# Tuning a helical minibinder against YceD

The starting design is a 66-residue, three-helix minibinder modelled against the bacterial large ribosomal RNA subunit accumulation protein YceD.

Target sequence: MGKSLNRDYIIPIKGLSIGRHQYGFSIDNSFFEGFENSEILKASLNVEVELVRETTWIKLESKIKGEVMVECDRCLDEFMLPVDTTAGLIVKFVRNEDEDDDDAIITLDPTETELDLKQFFYDYICLSLPLQKIHKEGECNPEMIAKLKSVAGEKVVKENGSPFDKLKNLLN

Starting binder: SPRRRRLKREIDRLTREALDQYEERGGNPFVIRLLRKIIRAHEAALKPALDLYRGLRFVALLEYYQ

Predicted structure:
């Protein structure tokens, strides 16, 4: 029995009436076990989804709240970050002239009977986290900081035309 | 879109090159570990927004440790 059919984050959509529908999901540590190299180590999150069904599209609004555990960028010790975010998704059943490949718009074959939200939840949880993941002031483990300071290395040096400068310019 | 794919490819290329250059110059092993983790994170994700997020996170961390 090796099937990987995970139905925990699936909404049945065949025959769904026009109008508003509500769904709830819980996300825990096992959710992230399927995502190799995830920066999220543990989680306790609740998701409330409002689905609006129309004739040619479905619109979802997902409110995701709780906490995740990550590794601190400063001291490497693990700590909890709050998550309180809203993520939108538009599902279309007819491909329009290659309308923008927006991260929040997908097209499903009209014969599809289910909507799998697992990857969508993962992506938006990750995007909700700060660019620097560090403890609040004074909360870093001083033993860990001391151990990490004992490791010597060259300071980051910028050179004109370096890949770092090019990357920074590209992203600004 | 072709423009977004080109942008993603450039972000990936420049990020790898910056890390390689920093490593070759004897960069701080702690910073190298963090940057590698960032590069590997979210590889399974399909969204250009996560590629942009990784690039921004890479720049923010490298600037922080200057």

Binder helix 1 lies along a mostly hydrophobic stretch near the target's C-terminus, including P163, F164, L167 and L171. Helix 2 faces the acidic target residues E39, E71 and D73. Helix 3 reaches both patches and also covers target L127 and L131.

Every structure and outcome here is a prediction, with no measured affinity behind it. Each candidate is compared with the parent sequence, meaning the best design up to that point.

## T15F, L50R, R57Q and L62F

Binder T15 grazes target L167, L50 rests on target D123 and L127, R57 forms salt bridges with target E39 and D73, and L62 meets target F164. Replacing all four gives a large predicted loss. No reliable pose emerges, so lost salt bridges and a charge on a hydrophobic patch are only plausible causes.

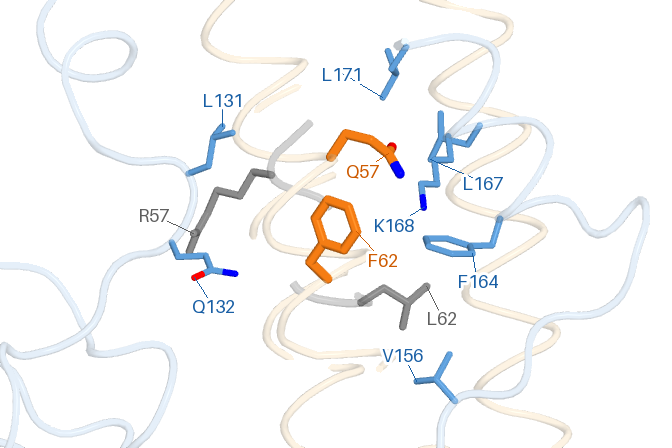
R57Q and L62F overlaid on the parent pose near target L131, Q132 and F164, with old side chains gray, new ones orange and target residues blue. These views use one predicted model apiece and draw its polar contacts as dashes; the text goes by what most predictions agree on, which may be fewer bonds.

## L14M

Binder L14 sits against target K166 and L167. With methionine there, the candidate underperforms badly in silico and cannot be placed with confidence. The site may prefer branched leucine to a more flexible chain, though no contacts are available to confirm that.

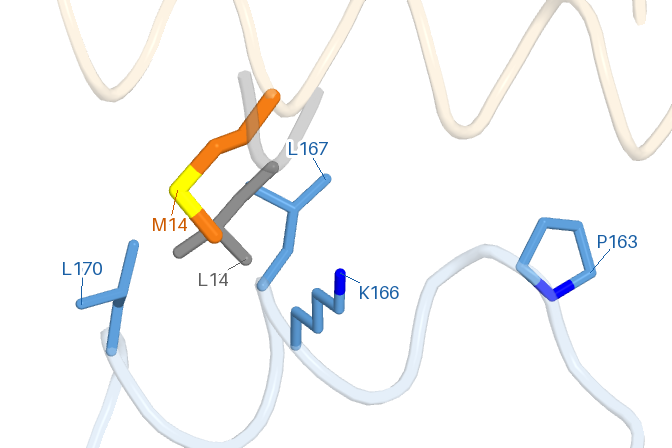
L14M beside target P163, K166, L167 and L170.

## P48Q

Binder P48, at the start of helix 3, only brushes target D103. Glutamine is predicted to be strongly deleterious, and the pose becomes uncertain. So faint a contact hardly explains this; proline's rigid backbone may instead help position the helix.

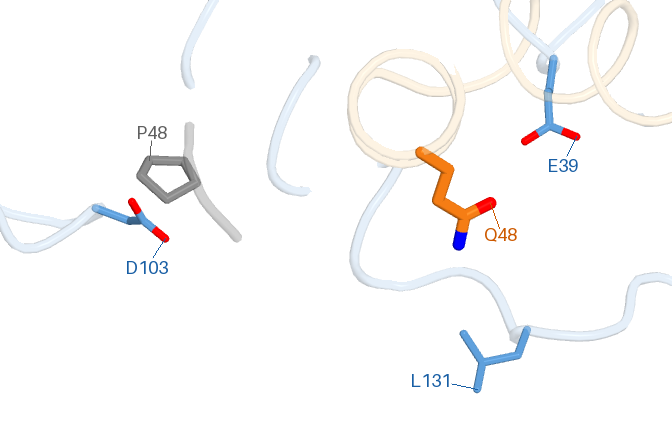
P48Q overlaid on the parent pose, with target E39, D103 and L131.

## K47S

Binder K47 lies in the loop before helix 3, against target D123. Serine comes out ahead in the prediction, and K47S joins the parent sequence. It touches the same aspartate, so the contacts leave the gain unexplained. A small polar residue may suit the turn into the helix.

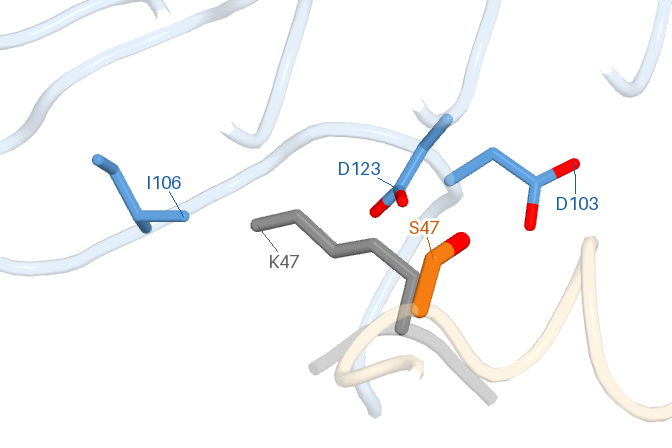
K47S near target D103, I106 and D123.

## T15M and L56R

Binder T15 contacts target L167, while L56 lies across target L131 and L171. The modelled interface improves, and both mutations are carried forward. R56 keeps that packing and adds a hydrogen bond to the target L171 backbone, whereas M15 only skims its neighbour. Arginine's long stem and polar tip may be useful here, but neither mutation is tested alone.

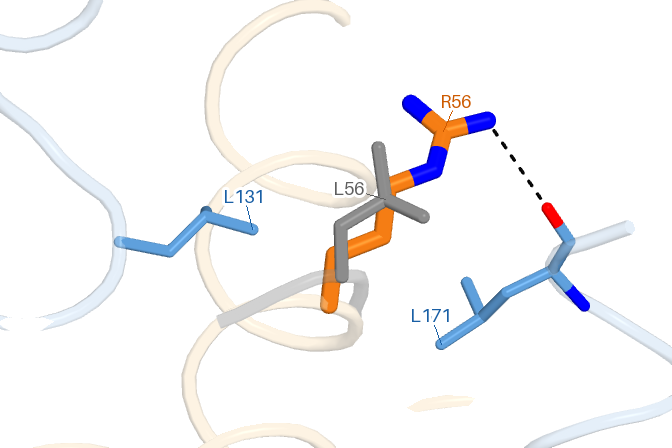
L56R with target L131 and L171.

## R57K

Binder R57 in helix 3 pairs with target E39 and D73 and hydrogen-bonds to the target L131 backbone. Lysine brings a large predicted loss. It keeps the D73 salt bridge but loses the E39 bridge and the backbone bond. Positive charge alone seems insufficient, probably because arginine's broad guanidinium group can engage several partners at once.

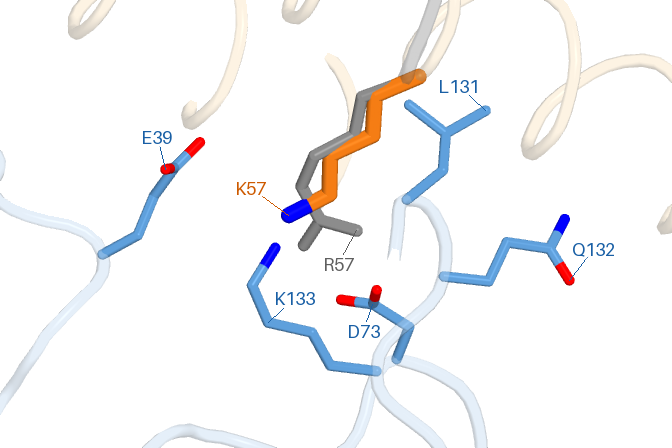
R57K among target E39, D73, L131 and K133.

## R54W

Binder R54 in helix 3 makes only marginal contact with target Y122. Tryptophan is predicted to be neutral, so the parent sequence stays as it is. The ring settles against target E39, while binder R4 loses its contacts with target D101 and D103. Gains and losses may cancel.

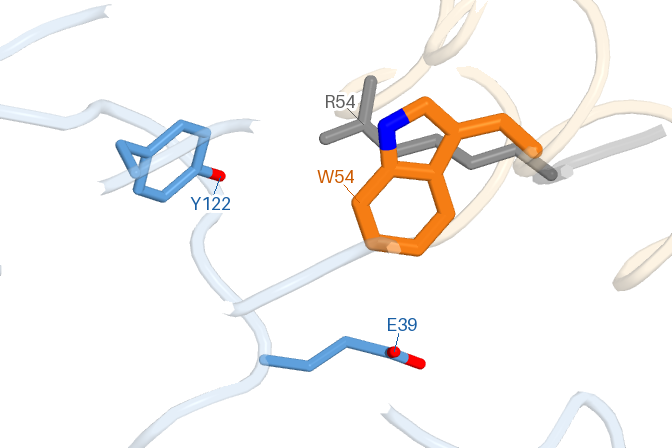
R54W near target E39 and Y122.

## E10M, K37H, A41L and L62S

Binder E10 and L62 touch target L170 and F164, respectively. K37 pairs with target E71, and A41 grazes target N37 and E39. This candidate falls far behind in the prediction.

The pose shifts: H37 hydrogen-bonds to target E71 and D73 and L41 meets target E39, but M10 and S62 have no stable partners. Looser packing on the target's C-terminal stretch may outweigh the additions.

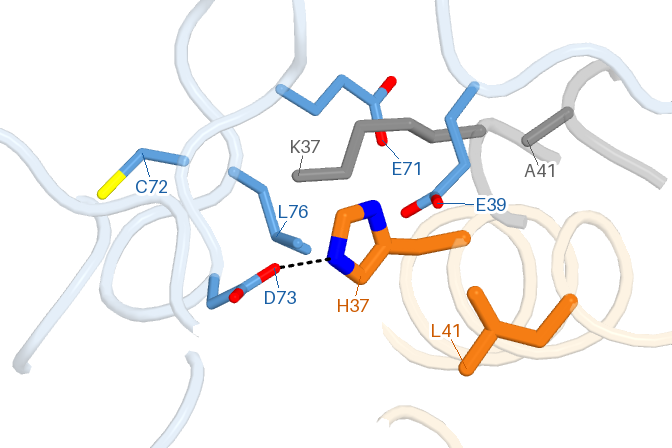
K37H and A41L near target E39, E71, D73 and L76, with the parent overlaid on the new pose.

## K37N and L61Y

Binder K37 forms a salt bridge with target E71, and L61 leans on target D73. The modelled interface deteriorates sharply. N37 scarcely reaches E71, although Y61 keeps the D73 contact and bonds to its backbone. Removing a positive charge beside the acidic patch is one possible cause; tyrosine's bulk is another.

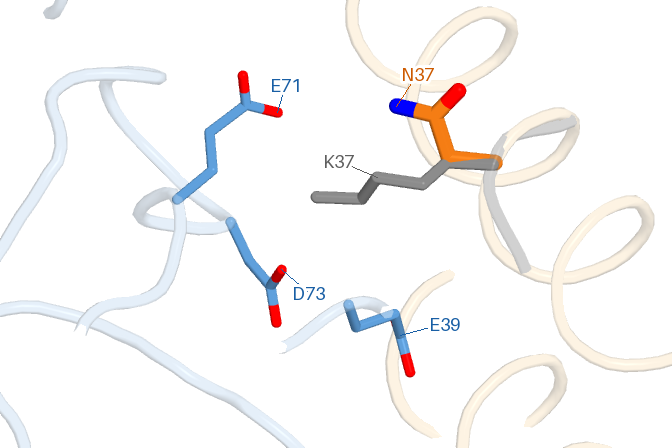
K37N facing target E39, E71 and D73.

## Q21H and Y53L

Binder Q21 lightly touches target E159, S162 and P163. Y53 covers target L127 and L131 and hydrogen-bonds to target K133 and the L129 and P130 backbones. The pair underperforms in silico.

H21 gains a hydrogen bond to target E159, but L53 retains only the L127 contact. Losing tyrosine's ring and hydroxyl is the likelier cost.

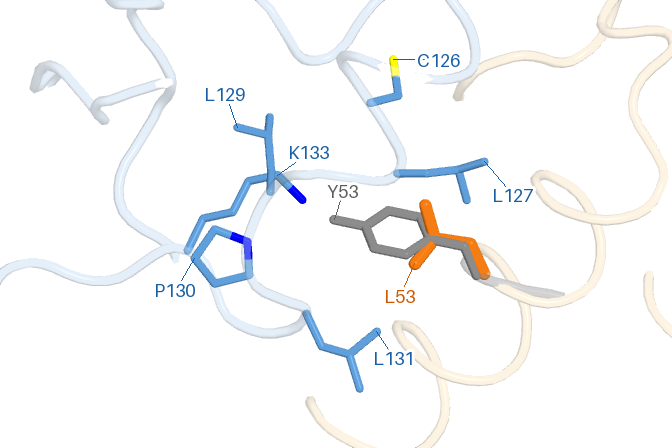
Y53L beside target L127, L129, P130, L131 and K133.

## I11V, E17G, R33K and R57E

Binder I11 and E17 rest on target L171 and P163, respectively. R33 pairs with target E71, and R57 with target E39 and D73. Together the mutations are predicted to be highly deleterious.

K33 keeps its salt bridge, while V11 and G17 hardly touch the target. E57 pairs with target K133 but gives up both acidic partners and puts a negative charge near E39. Given R57K, this reversal probably contributes.

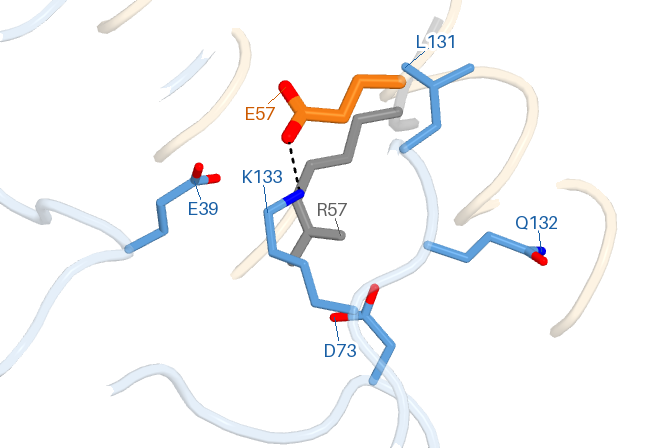
R57E among target E39, D73, L131 and K133.

## K37N and L61R

Binder K37, the partner of target E71, again becomes asparagine, while L61, against target D73, becomes arginine. The result is a large predicted loss. R61 forms a salt bridge with D73, but binder N37 merely brushes target N37. Both K37N candidates fare poorly, which casts suspicion on that mutation, although both also replace L61.

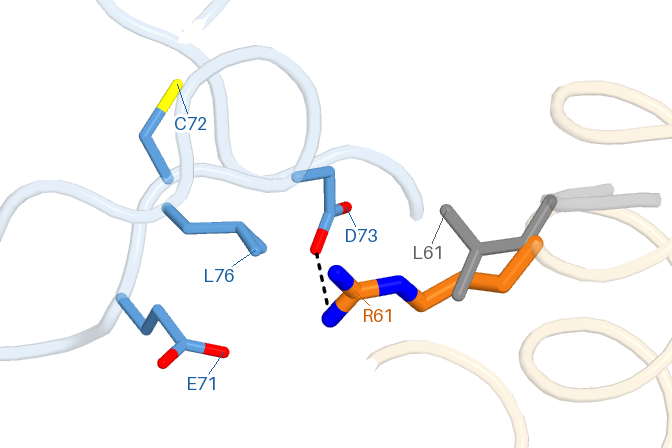
L61R near target E71, D73 and L76.

## L34E, A41N, R54W and L61I

Binder L34 and L61 both contact target D73. A41 only grazes target N37 and E39, as R54 does target Y122. This candidate outperforms the parent sequence in silico, and all four mutations are kept.

N41 hydrogen-bonds to target Y122 and the target N37 backbone, and W54 lies against target E39 and C126. Binder G26 and N28 gain bonds to the target backbone at G153 and L148. These additions may outweigh the fainter contact of I61 and the placement of E34 near like-charged target E39 and E71. R54W alone is neutral, so the gain appears to need at least one companion mutation.

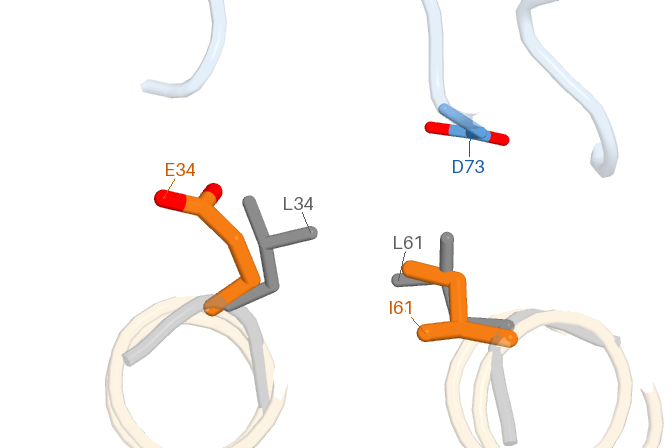
L34E and L61I near target D73, with the previous parent overlaid on the new pose.

## R25N and G26Y

At the end of helix 1, binder R25 touches target V156 and pairs with target E159, while G26 makes a backbone hydrogen bond with target G153. The candidate comes out behind in the prediction. N25 keeps the packing without the salt bridge, and Y26 loses the backbone bond. Glycine may permit a loop shape that tyrosine disfavors.

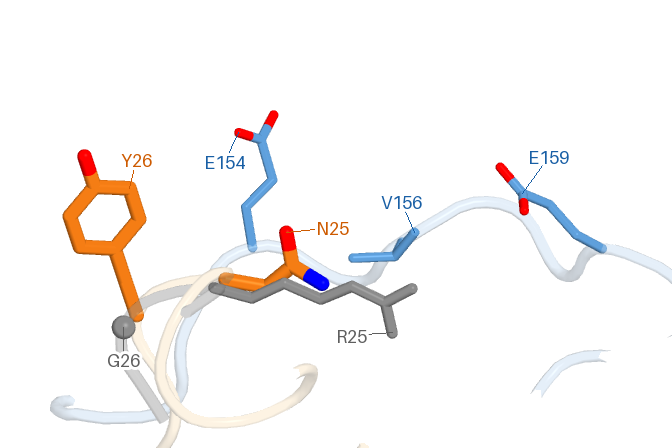
R25N and G26Y with target E154, V156 and E159.

## K37L and A49I

Binder K37 now rests against target N37, and A49 just reaches target L127. The modelled interface deteriorates with these mutations. L37 keeps its contact and I49 spreads over target D103, Y124 and L127, but binder G26 loses its backbone bond. Extra bulk may displace the binder, or removing lysine may leave the nearby acids less well balanced.

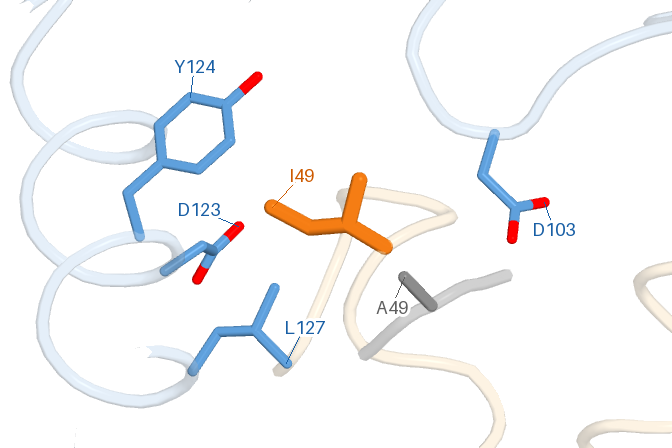
A49I among target D103, D123, Y124 and L127.

## P2Q, L14V, A18R and L46F

Binder P2 has no stable partner, L14 and A18 sit on the target's C-terminal stretch, and L46 contacts target Q119 and D123. The set is predicted to be deleterious.

Q2 stays free, V14 keeps the same neighbours, R18 adds a salt bridge to target E154, and F46 reaches target L89, I106, F120 and Y124. These richer contacts do not explain the loss, though the bond from binder G26 disappears again.

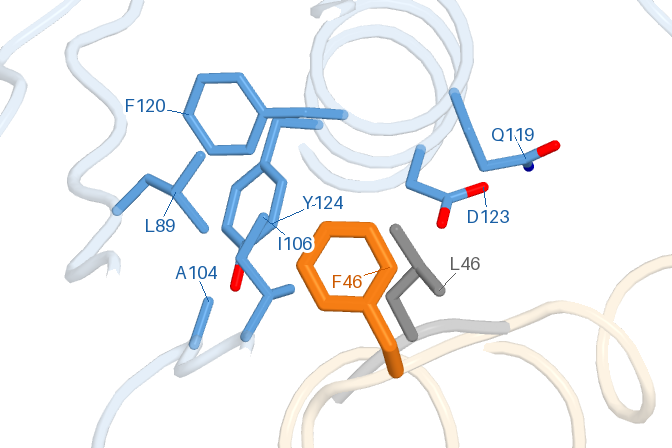
L46F with target L89, I106, Q119, F120 and Y124.

## G27L, A44K, R56V and E63Q

Binder G27 has no steady contact, and A44 skims target Q119 and D123. R56 bonds to the target L171 backbone, and E63 pairs with target K168. The candidate underperforms in silico. L27 and K44 make only faint contacts, while V56 and Q63 keep their packing but lose those polar interactions, a plausible source of the decline.

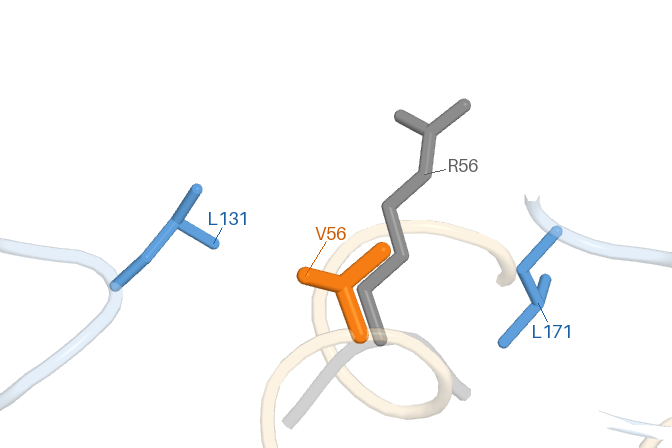
R56V beside target L131 and L171.

## W54H

Binder W54 lies against target E39 and C126. Histidine produces a large predicted loss. It holds no stable target contact, suggesting that the smaller ring cannot span the gap. Since arginine matches tryptophan in an earlier parent sequence, reach and context may matter more than aromaticity.

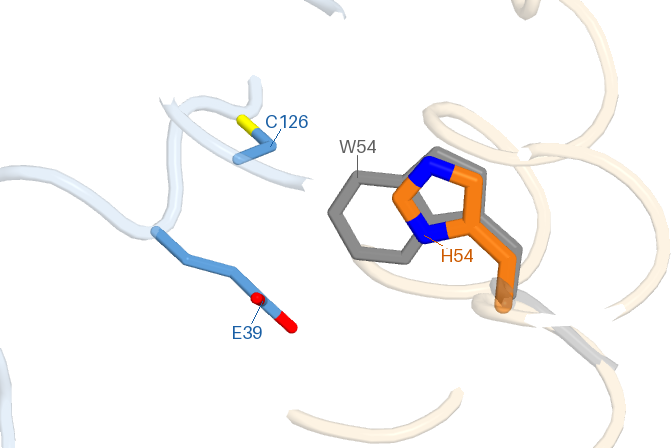
W54H near target E39 and C126.

## R25E, N41E, L52G and Y64M

Binder R25 pairs with target E159, N41 bonds to target N37 and Y122, L52 grazes target L171, and Y64 contacts target R74 and K149. The prediction puts this candidate behind.

E25 loses the salt bridge, E41 bonds to target S38 and Y122, G52 stays marginal, and M64 meets target D73, R74 and Q132. Added negative charge near an acidic surface and a helix-weakening glycine could both contribute.

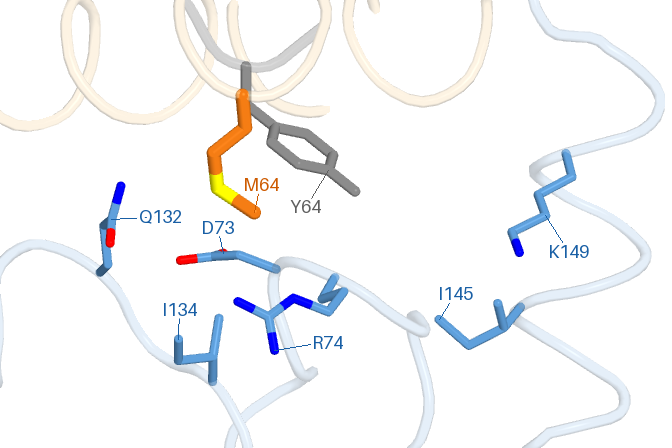
Y64M among target D73, R74, Q132 and K149.

## The best design and what YceD wants

The best design carries T15M, L34E, A41N, K47S, R54W, L56R and L61I. It comes out far ahead of the start in the prediction, with a confidently modelled interface.

Final binder: SPRRRRLKREIDRLMREALDQYEERGGNPFVIRELRKIIRNHEAALSPALDLYWGRRFVAILEYYQ

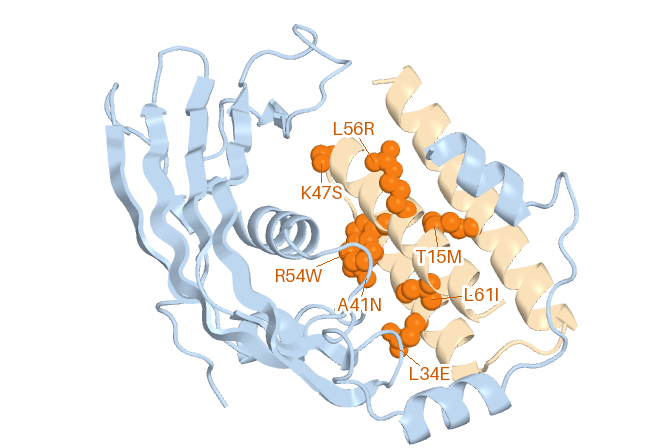
The final complex, with the target pale blue, the binder pale orange and side chains that differ from the start as orange spheres.

The predictions favor a hydrophobic face against the target's C-terminal stretch, supplied by binder L7, I11, L14, A18, F58, V59 and L62. In helix 3 they favor arginine at 57 to bridge target E39 and D73, and a far-reaching side chain such as tryptophan at 54. Single mutations also support leucine at 14, serine at 47 and proline at 48.

Combined mutations give softer support to binder residues that hydrogen-bond to the target backbone, namely G26, N41, Y53 and R56, and to the salt bridges from binder R25 and E63 to target E159 and K168.

The predictions argue against reversing the charge at binder 57, trading polar anchors for extra bulk, and assuming that conservative swaps are safe: L14M and R57K each bring a large predicted loss.